An arginine near the start of the target chain is the most distinctive residue of this site: a leucine, an aspartate and a phenylalanine of the starting binder all converge on it. The target is a TPR repeat containing domain protein from Acetobacteraceae, possibly a single domain of it, and the binder is a 66-residue minibinder. Every structure and binding outcome described here is computed, and none comes from a measurement.

Target sequence: MLLASAERRLGQLDKATQHITLALQRMPDDAAALLERGIIREQVGDATGAKADWQQVLDLSPDSHEADLARQDLAVLAADPDSP

Starting binder sequence: MTLEEIAKIIAKAYPASFISARELRRLLKSASGKNKKKIKRDLKHLKYDANKFKEFLKAYKKKNSQ

A model of the two together, with the target as the first chain:
Amino acid sequence: MLLASAERRLGQLDKATQHITLALQRMPDDAAALLERGIIREQVGDATGAKADWQQVLDLSPDSHEADLARQDLAVLAADPDSP
Amino acid sequence: MTLEEIAKIIAKAYPASFISARELRRLLKSASGKNKKKIKRDLKHLKYDANKFKEFLKAYKKKNSQ
Repeated sequence: MLLASAERRLGQLDKATQHITLALQRMPDDAAALLERGIIREQVGDATGAKADWQQVLDLSPDSHEADLARQDLAVLAADPDSP
Repeated sequence: MTLEEIAKIIAKAYPASFISARELRRLLKSASGKNKKKIKRDLKHLKYDANKFKEFLKAYKKKNSQ
């Protein structure tokens, strides 16, 4: 997840996707990794997948800093009427 | 991928975060409505990422200075 966040910030979305997928295979309930995959999915146009990942952060870790970020992400997504 | 290779990537992303934050704060000054909300969200994510990069680099440097 940390490597994937860095790769995303450097514009390397293909590598970020690869590494976040591996991280979630090893730790499927990692809230930081789910938050990160949601961001990557939004950037590649998968709004439905992004929403699912951010909702899972809320389900798994509702009082976490990651949940605070996920709530904002979901609120921004809901403000776009073209989202599924 | 080695820890050194990972650290090199994070070391590039960390200073780029300061440049991005400066740009986003500049855009926030004139932003309104939906754009303002999006920029504020992006800044919070950027702060979250930058703190993680900083702590990783700090820990990596400490291990390798011994």

The binder's first helix lies against target Leu2, Leu3, Ala6 and Leu10. Its second runs from target Ala79, past Asp73 and Leu69, to that arginine, Arg9, and on to Leu2. Every swap is made in the binder, and each mutant is compared with the parent sequence, meaning the best design up to that point.

The first mutant combines M1P and K37M. Binder Met1, in the terminal loop, rests on target Leu3, while Lys37 in the second helix grazes target Val76. Predicted binding is essentially unchanged, and the parent sequence stays. Met37 settles against target Val76 and Ala79, but Pro1 only brushes target Leu3 and His19, and binder Arg41 loses its salt bridge to target Asp73. The gains and losses may cancel.

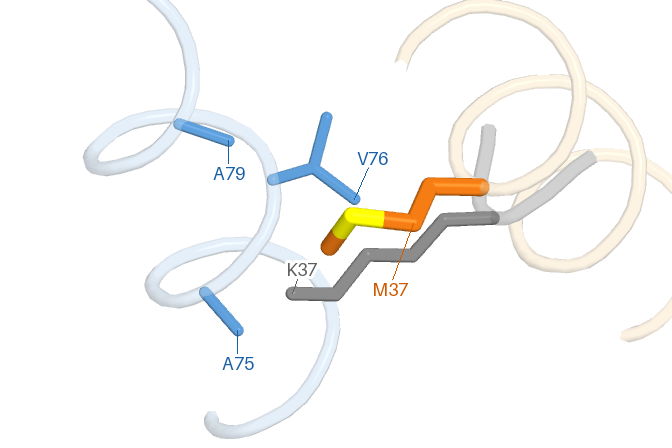
K37M beside target Ala75, Val76 and Ala79, with the old side chain in gray, the new one in orange and target residues in blue. The close-ups each come from a single predicted structure, whose polar contacts are dashed; some don't hold up in repeat predictions, and the text doesn't count them.

Next come A13F and D49Y. In the first helix, Ala13 fits against target Ala6 and Leu10; in the second, Asp49 forms salt bridges with target Arg8 and Arg9, close to the like-charged Glu36. The pair is predicted to impair binding severely and is dropped. No reliable bound arrangement emerges. Crowding at position 13 and lost charge pairing at 49 are both plausible causes.

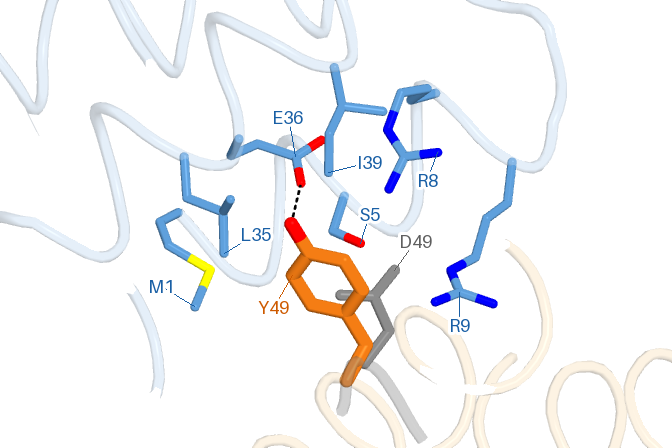
D49Y with nearby target residues, including Arg8, Arg9 and Glu36.

K12M and D42P replace a first-helix lysine lying on target Leu10 and a second-helix aspartate at the fringe of target Arg9. This mutant underperforms badly in silico and cannot be placed on the target with confidence. Proline lacks the backbone hydrogen that a helix needs and may distort this one, although a cost from K12M cannot be excluded.

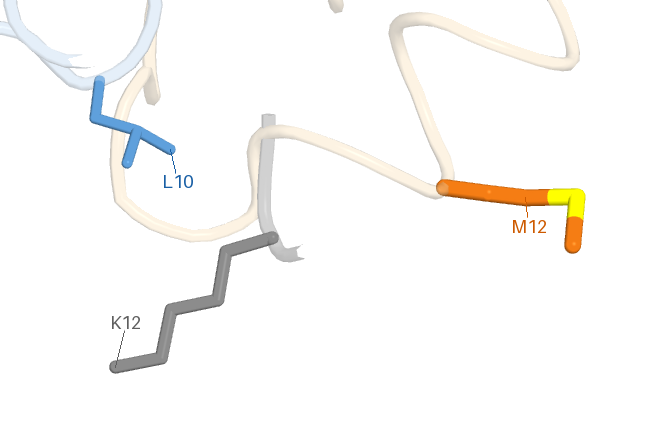
K12M near target Leu10, overlaid on the parent's pose.

I6F alters a first-helix contact with target Leu3. It comes with Y48L, which replaces a second-helix tyrosine that nestles among target Leu35, His65, Glu66 and Leu69 and hydrogen bonds to Glu66. Predicted binding is greatly reduced, so neither swap is kept. The binder's position becomes uncertain. Leucine cannot supply the tyrosine's reach or hydroxyl, and phenylalanine may fit poorly at position 6; either could be responsible.

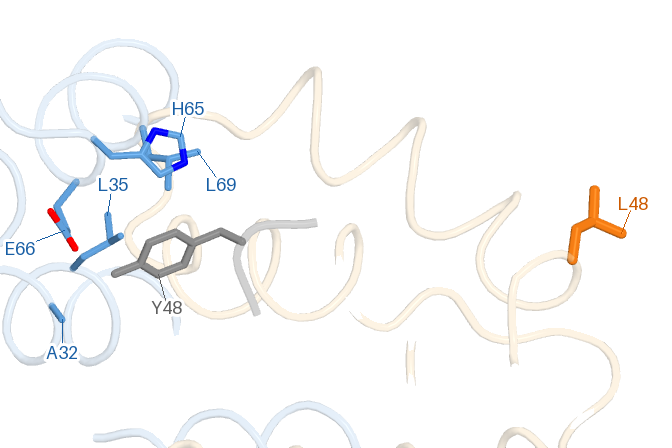
Y48L overlaid on the parent's pose, among target Ala32, Leu35, His65, Glu66 and Leu69.

Two second-helix lysines change in K34Y and K40E. Lys34 leans on target Ala79, whereas Lys40 has no consistent partner. The mutant outperforms the parent sequence in silico and takes its place. Tyr34 spreads across target Val76, Ala79, Asp80 and Pro81, and Glu40 just reaches target Gln72. A broad ring probably covers this largely nonpolar helix end better than a lysine does, but the two swaps are not tested separately.

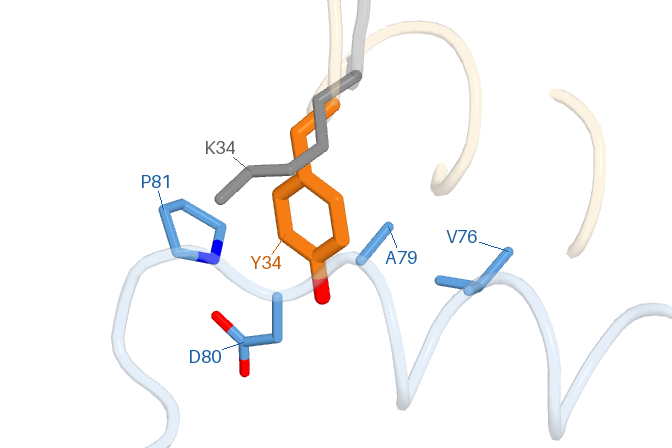
K34Y with target Val76, Ala79, Asp80 and Pro81.

S17A removes the hydroxyl from a first-helix serine that makes no persistent contact with the target. Predicted binding is about the same, and the serine is retained. Ala17 also stays clear of the target, which probably explains the indifference.

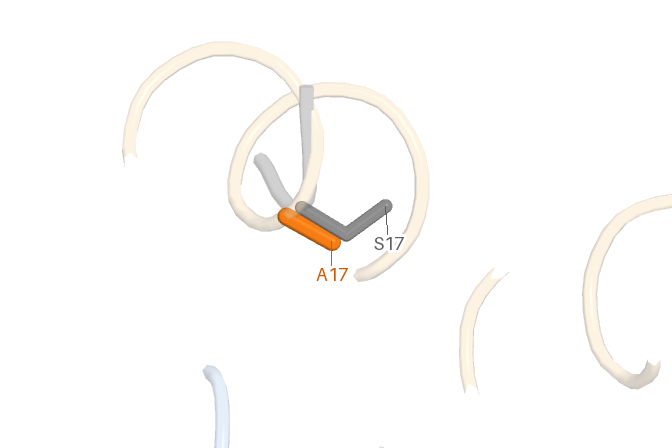
S17A, with no target residue near enough to draw.

R41Y replaces a second-helix arginine that lies along target Gln72, Asp73 and Val76 and forms a salt bridge with target Glu42. The swap is predicted to impair binding sharply and is discarded. With no dependable model of the complex, the reason must be inferred: a rigid, neutral ring seems a poor substitute for a long, positive side chain between acidic residues.

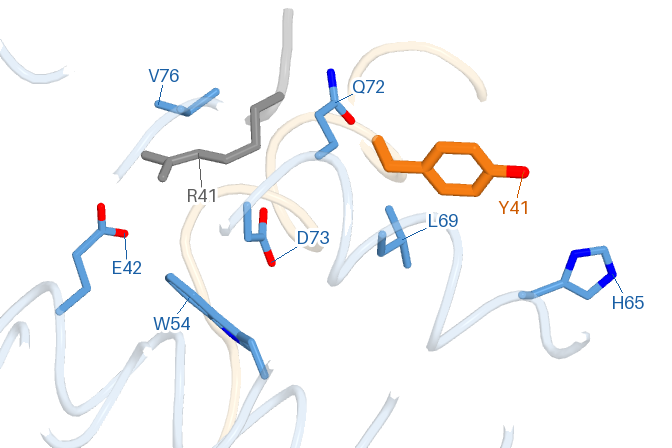
R41Y overlaid on the parent's pose, with target residues including Glu42, Gln72, Asp73 and Val76.

M1P returns, now alongside I9T in the first helix. Both original side chains rest on target Leu3. Predicted binding is improved, and both swaps join Tyr34 and Glu40 in the parent sequence. Thr9 keeps the contact with target Leu3, while Pro1 only skims target Leu3 and His19, so the contacts do not explain the gain. The earlier neutral result with M1P does not single out I9T, because that mutant also carries K37M.

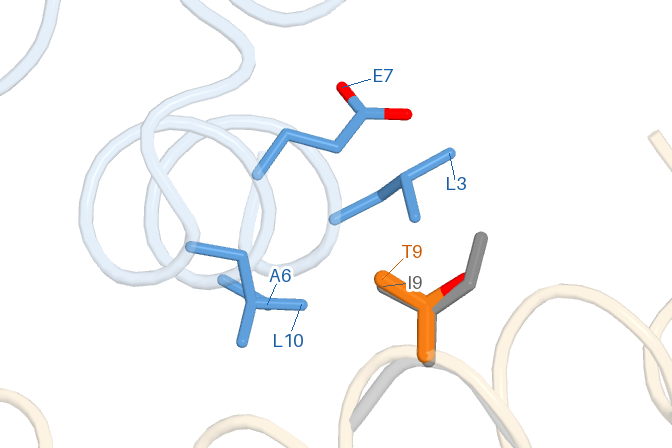
I9T with target Leu3, Ala6, Glu7 and Leu10.

H45S shortens a histidine in the middle of the second helix, whose ring sits against target Leu35, Ile39, Leu69 and Asp73 and hydrogen bonds to Asp73. The mutant underperforms by a wide margin in silico and is set aside. It has no trustworthy docked position. Serine can form hydrogen bonds, but is probably too short to fill this hydrophobic recess and reach the aspartate.

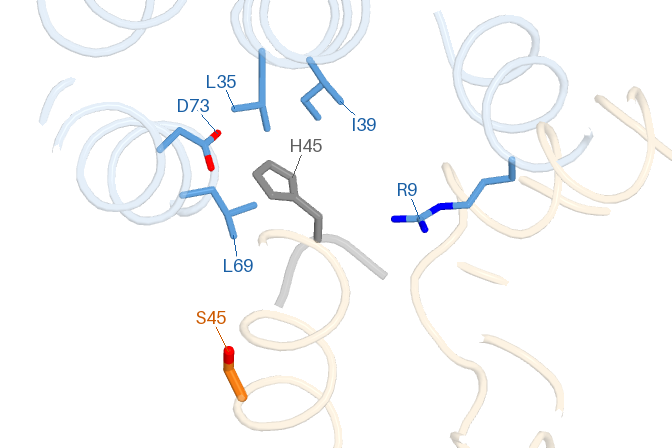
H45S overlaid on the parent's pose, among target Arg9, Leu35, Ile39, Leu69 and Asp73.

Farther along that helix, F56G removes a ring that lies on target Leu2. Predicted binding is strongly reduced, so Phe56 stays. Gly56 makes only glancing contact with the leucine. Lost hydrophobic burial is a likely cause, and the flexibility of glycine may also loosen the helix.

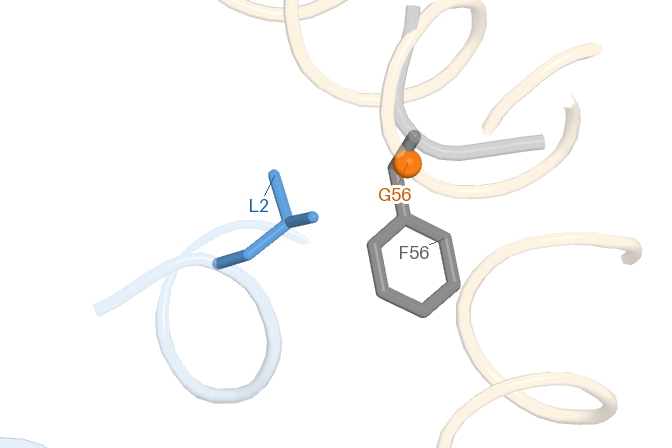
F56G beside target Leu2.

K37Y and K38W put aromatic rings in place of adjacent second-helix lysines, each in marginal contact with target Val76. Together they are predicted to impair binding heavily, and neither is adopted. Both rings remain at the edge of Val76, Trp38 also grazes target Glu42, and binder Asp42 gains a salt bridge to target Arg9. These contacts leave the drop unexplained, though removing two positive charges near an acidic surface may contribute.

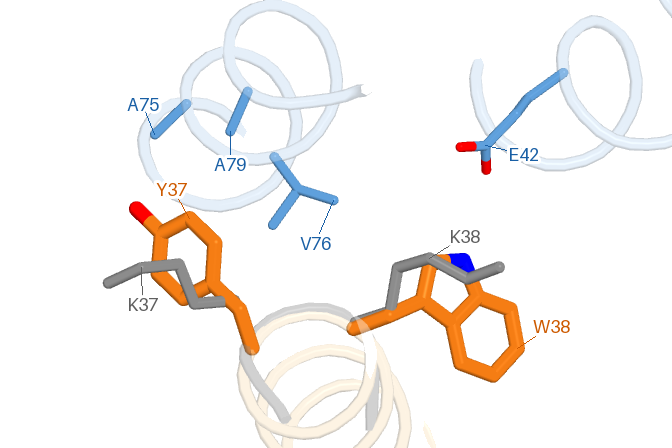
K37Y and K38W with target Glu42, Ala75, Val76 and Ala79.

I10L and F53A change one residue in each helix. Binder Ile10 touches target Leu2, and binder Phe53 covers target Leu2, Ser5, Ala6 and Arg9. In silico, the mutant falls far below the parent sequence. Leu10 of the binder preserves its contact, but Ala53 scarcely reaches target Leu2, and binder Tyr48 parts from target Leu35. The missing ring is the likelier cause, although it is not isolated here.

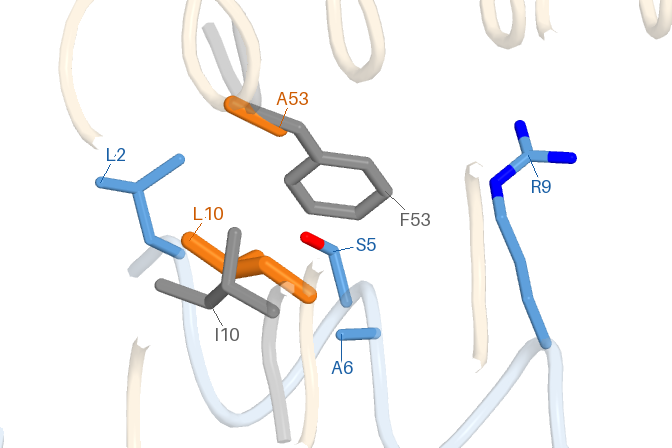
F53A and I10L with target Leu2, Ser5, Ala6 and Arg9.

R41K and Y48K introduce two lysines into the second helix. At this stage Arg41 pairs with target Glu42 and lies against Gln72, Asp73 and Val76, while Tyr48 holds its place by target Leu35, His65, Glu66 and Leu69. Predicted binding is reduced drastically, and the pair is rejected. No convincing complex is obtained. Lysine keeps the charge at position 41 without arginine's flat, branched tip, and at 48 it gives up the ring; either loss could matter.

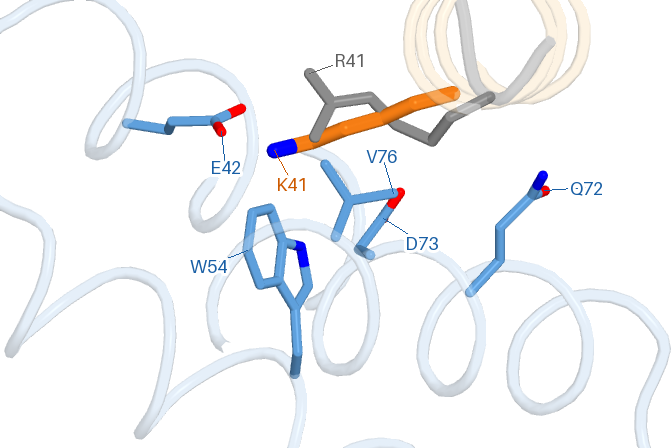
R41K overlaid on the parent's pose, with target Glu42, Trp54, Gln72, Asp73 and Val76.

H45D revisits the binder histidine lodged between target Leu35, Ile39, Leu69 and its hydrogen-bond partner Asp73. The swap greatly underperforms in silico, leaving the parent sequence as it is. The binding geometry is again unresolved. A negative charge may repel target Asp73, but since neutral serine also fares poorly, loss of the ring and its hydrogen bond is the simpler shared explanation.

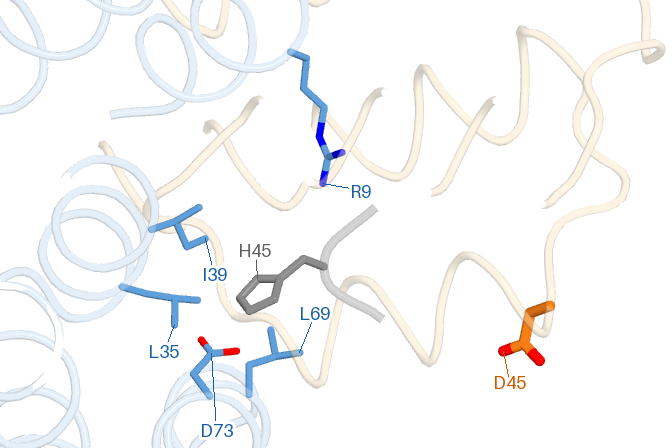
H45D overlaid on the parent's pose, among target Arg9, Leu35, Ile39, Leu69 and Asp73.

P15A exchanges a first-helix proline that has no regular contact with the target. It is predicted to improve binding and enters the parent sequence. Ala15 is no more engaged than the proline, but binder Asp49 now presses against target Arg9 in addition to forming its salt bridges. Alanine may make the helix more regular and so adjust the interface indirectly.

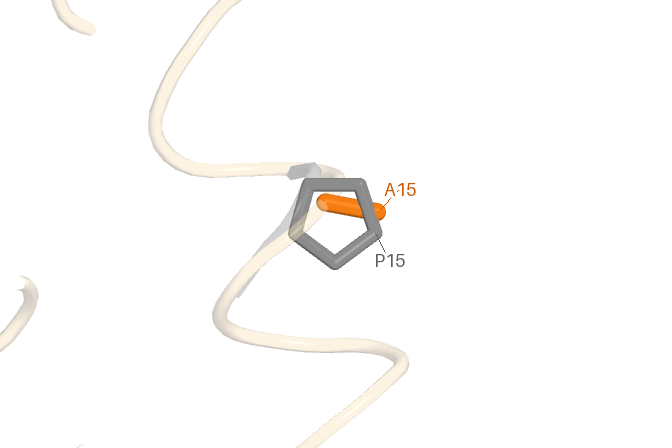
P15A, with no target residue within drawing range.

K37R keeps the positive charge of the second-helix lysine that skirts target Val76. Predicted binding is effectively unchanged, and the swap is not carried forward. Arg37 lightly touches target Ala75, Val76 and Ala79. Binder Tyr34 gains a hydrogen bond to the backbone of target Val76, while binder His45 loses close packing with target Leu35 and Asp73, perhaps an even trade.

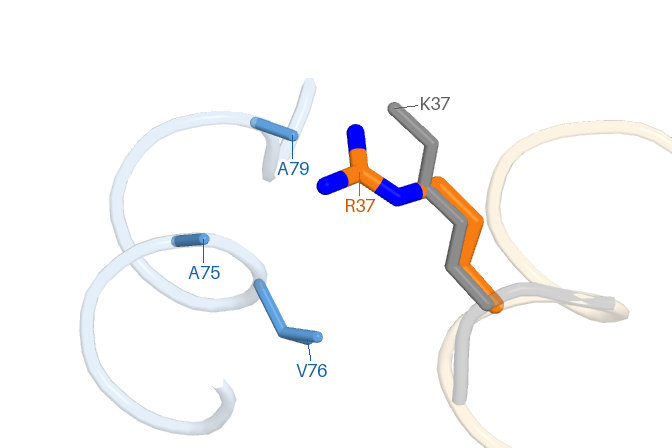
K37R with target Ala75, Val76 and Ala79.

The best design overall carries M1P, I9T, P15A, K34Y and K40E. It far outperforms the starting binder in silico, and its interface is modelled with confidence.

Final binder sequence: PTLEEIAKTIAKAYAASFISARELRRLLKSASGYNKKKIERDLKHLKYDANKFKEFLKAYKKKNSQ

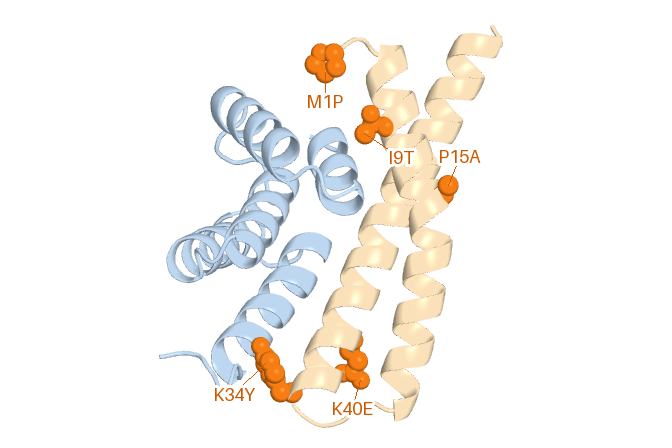
The whole final complex, with the target in pale blue, the binder in pale orange and side chains that differ from the start as orange spheres.

Against this target, the predictions favor a binder whose second helix carries most of the interface. Single swaps give the clearest support to three binder residues: the long, positive Arg41 beside target Glu42 and Asp73, the hydrogen-bonding ring of His45 among target Leu35, Ile39, Leu69 and Asp73, and the large hydrophobe Phe56 on target Leu2. Paired swaps point less directly to binder Tyr48 at target Glu66, an acidic Asp49 facing target Arg8 and Arg9, an aromatic Phe53 over the target's first helix, and Tyr34 across the patch from target Val76 to Pro81.

On the binder's first helix, the predictions favor small or medium side chains against target Leu3, Ala6 and Leu10, and alanine over proline at position 15. Binder position 17 tolerates alanine and position 37 arginine, without predicted benefit. The models argue against shrinking the central rings or neutralizing Arg41. More tentatively, they disfavor removing the charge of Asp49, putting proline into the second helix, and adding bulky aromatics at binder positions 6, 13, 37 and 38.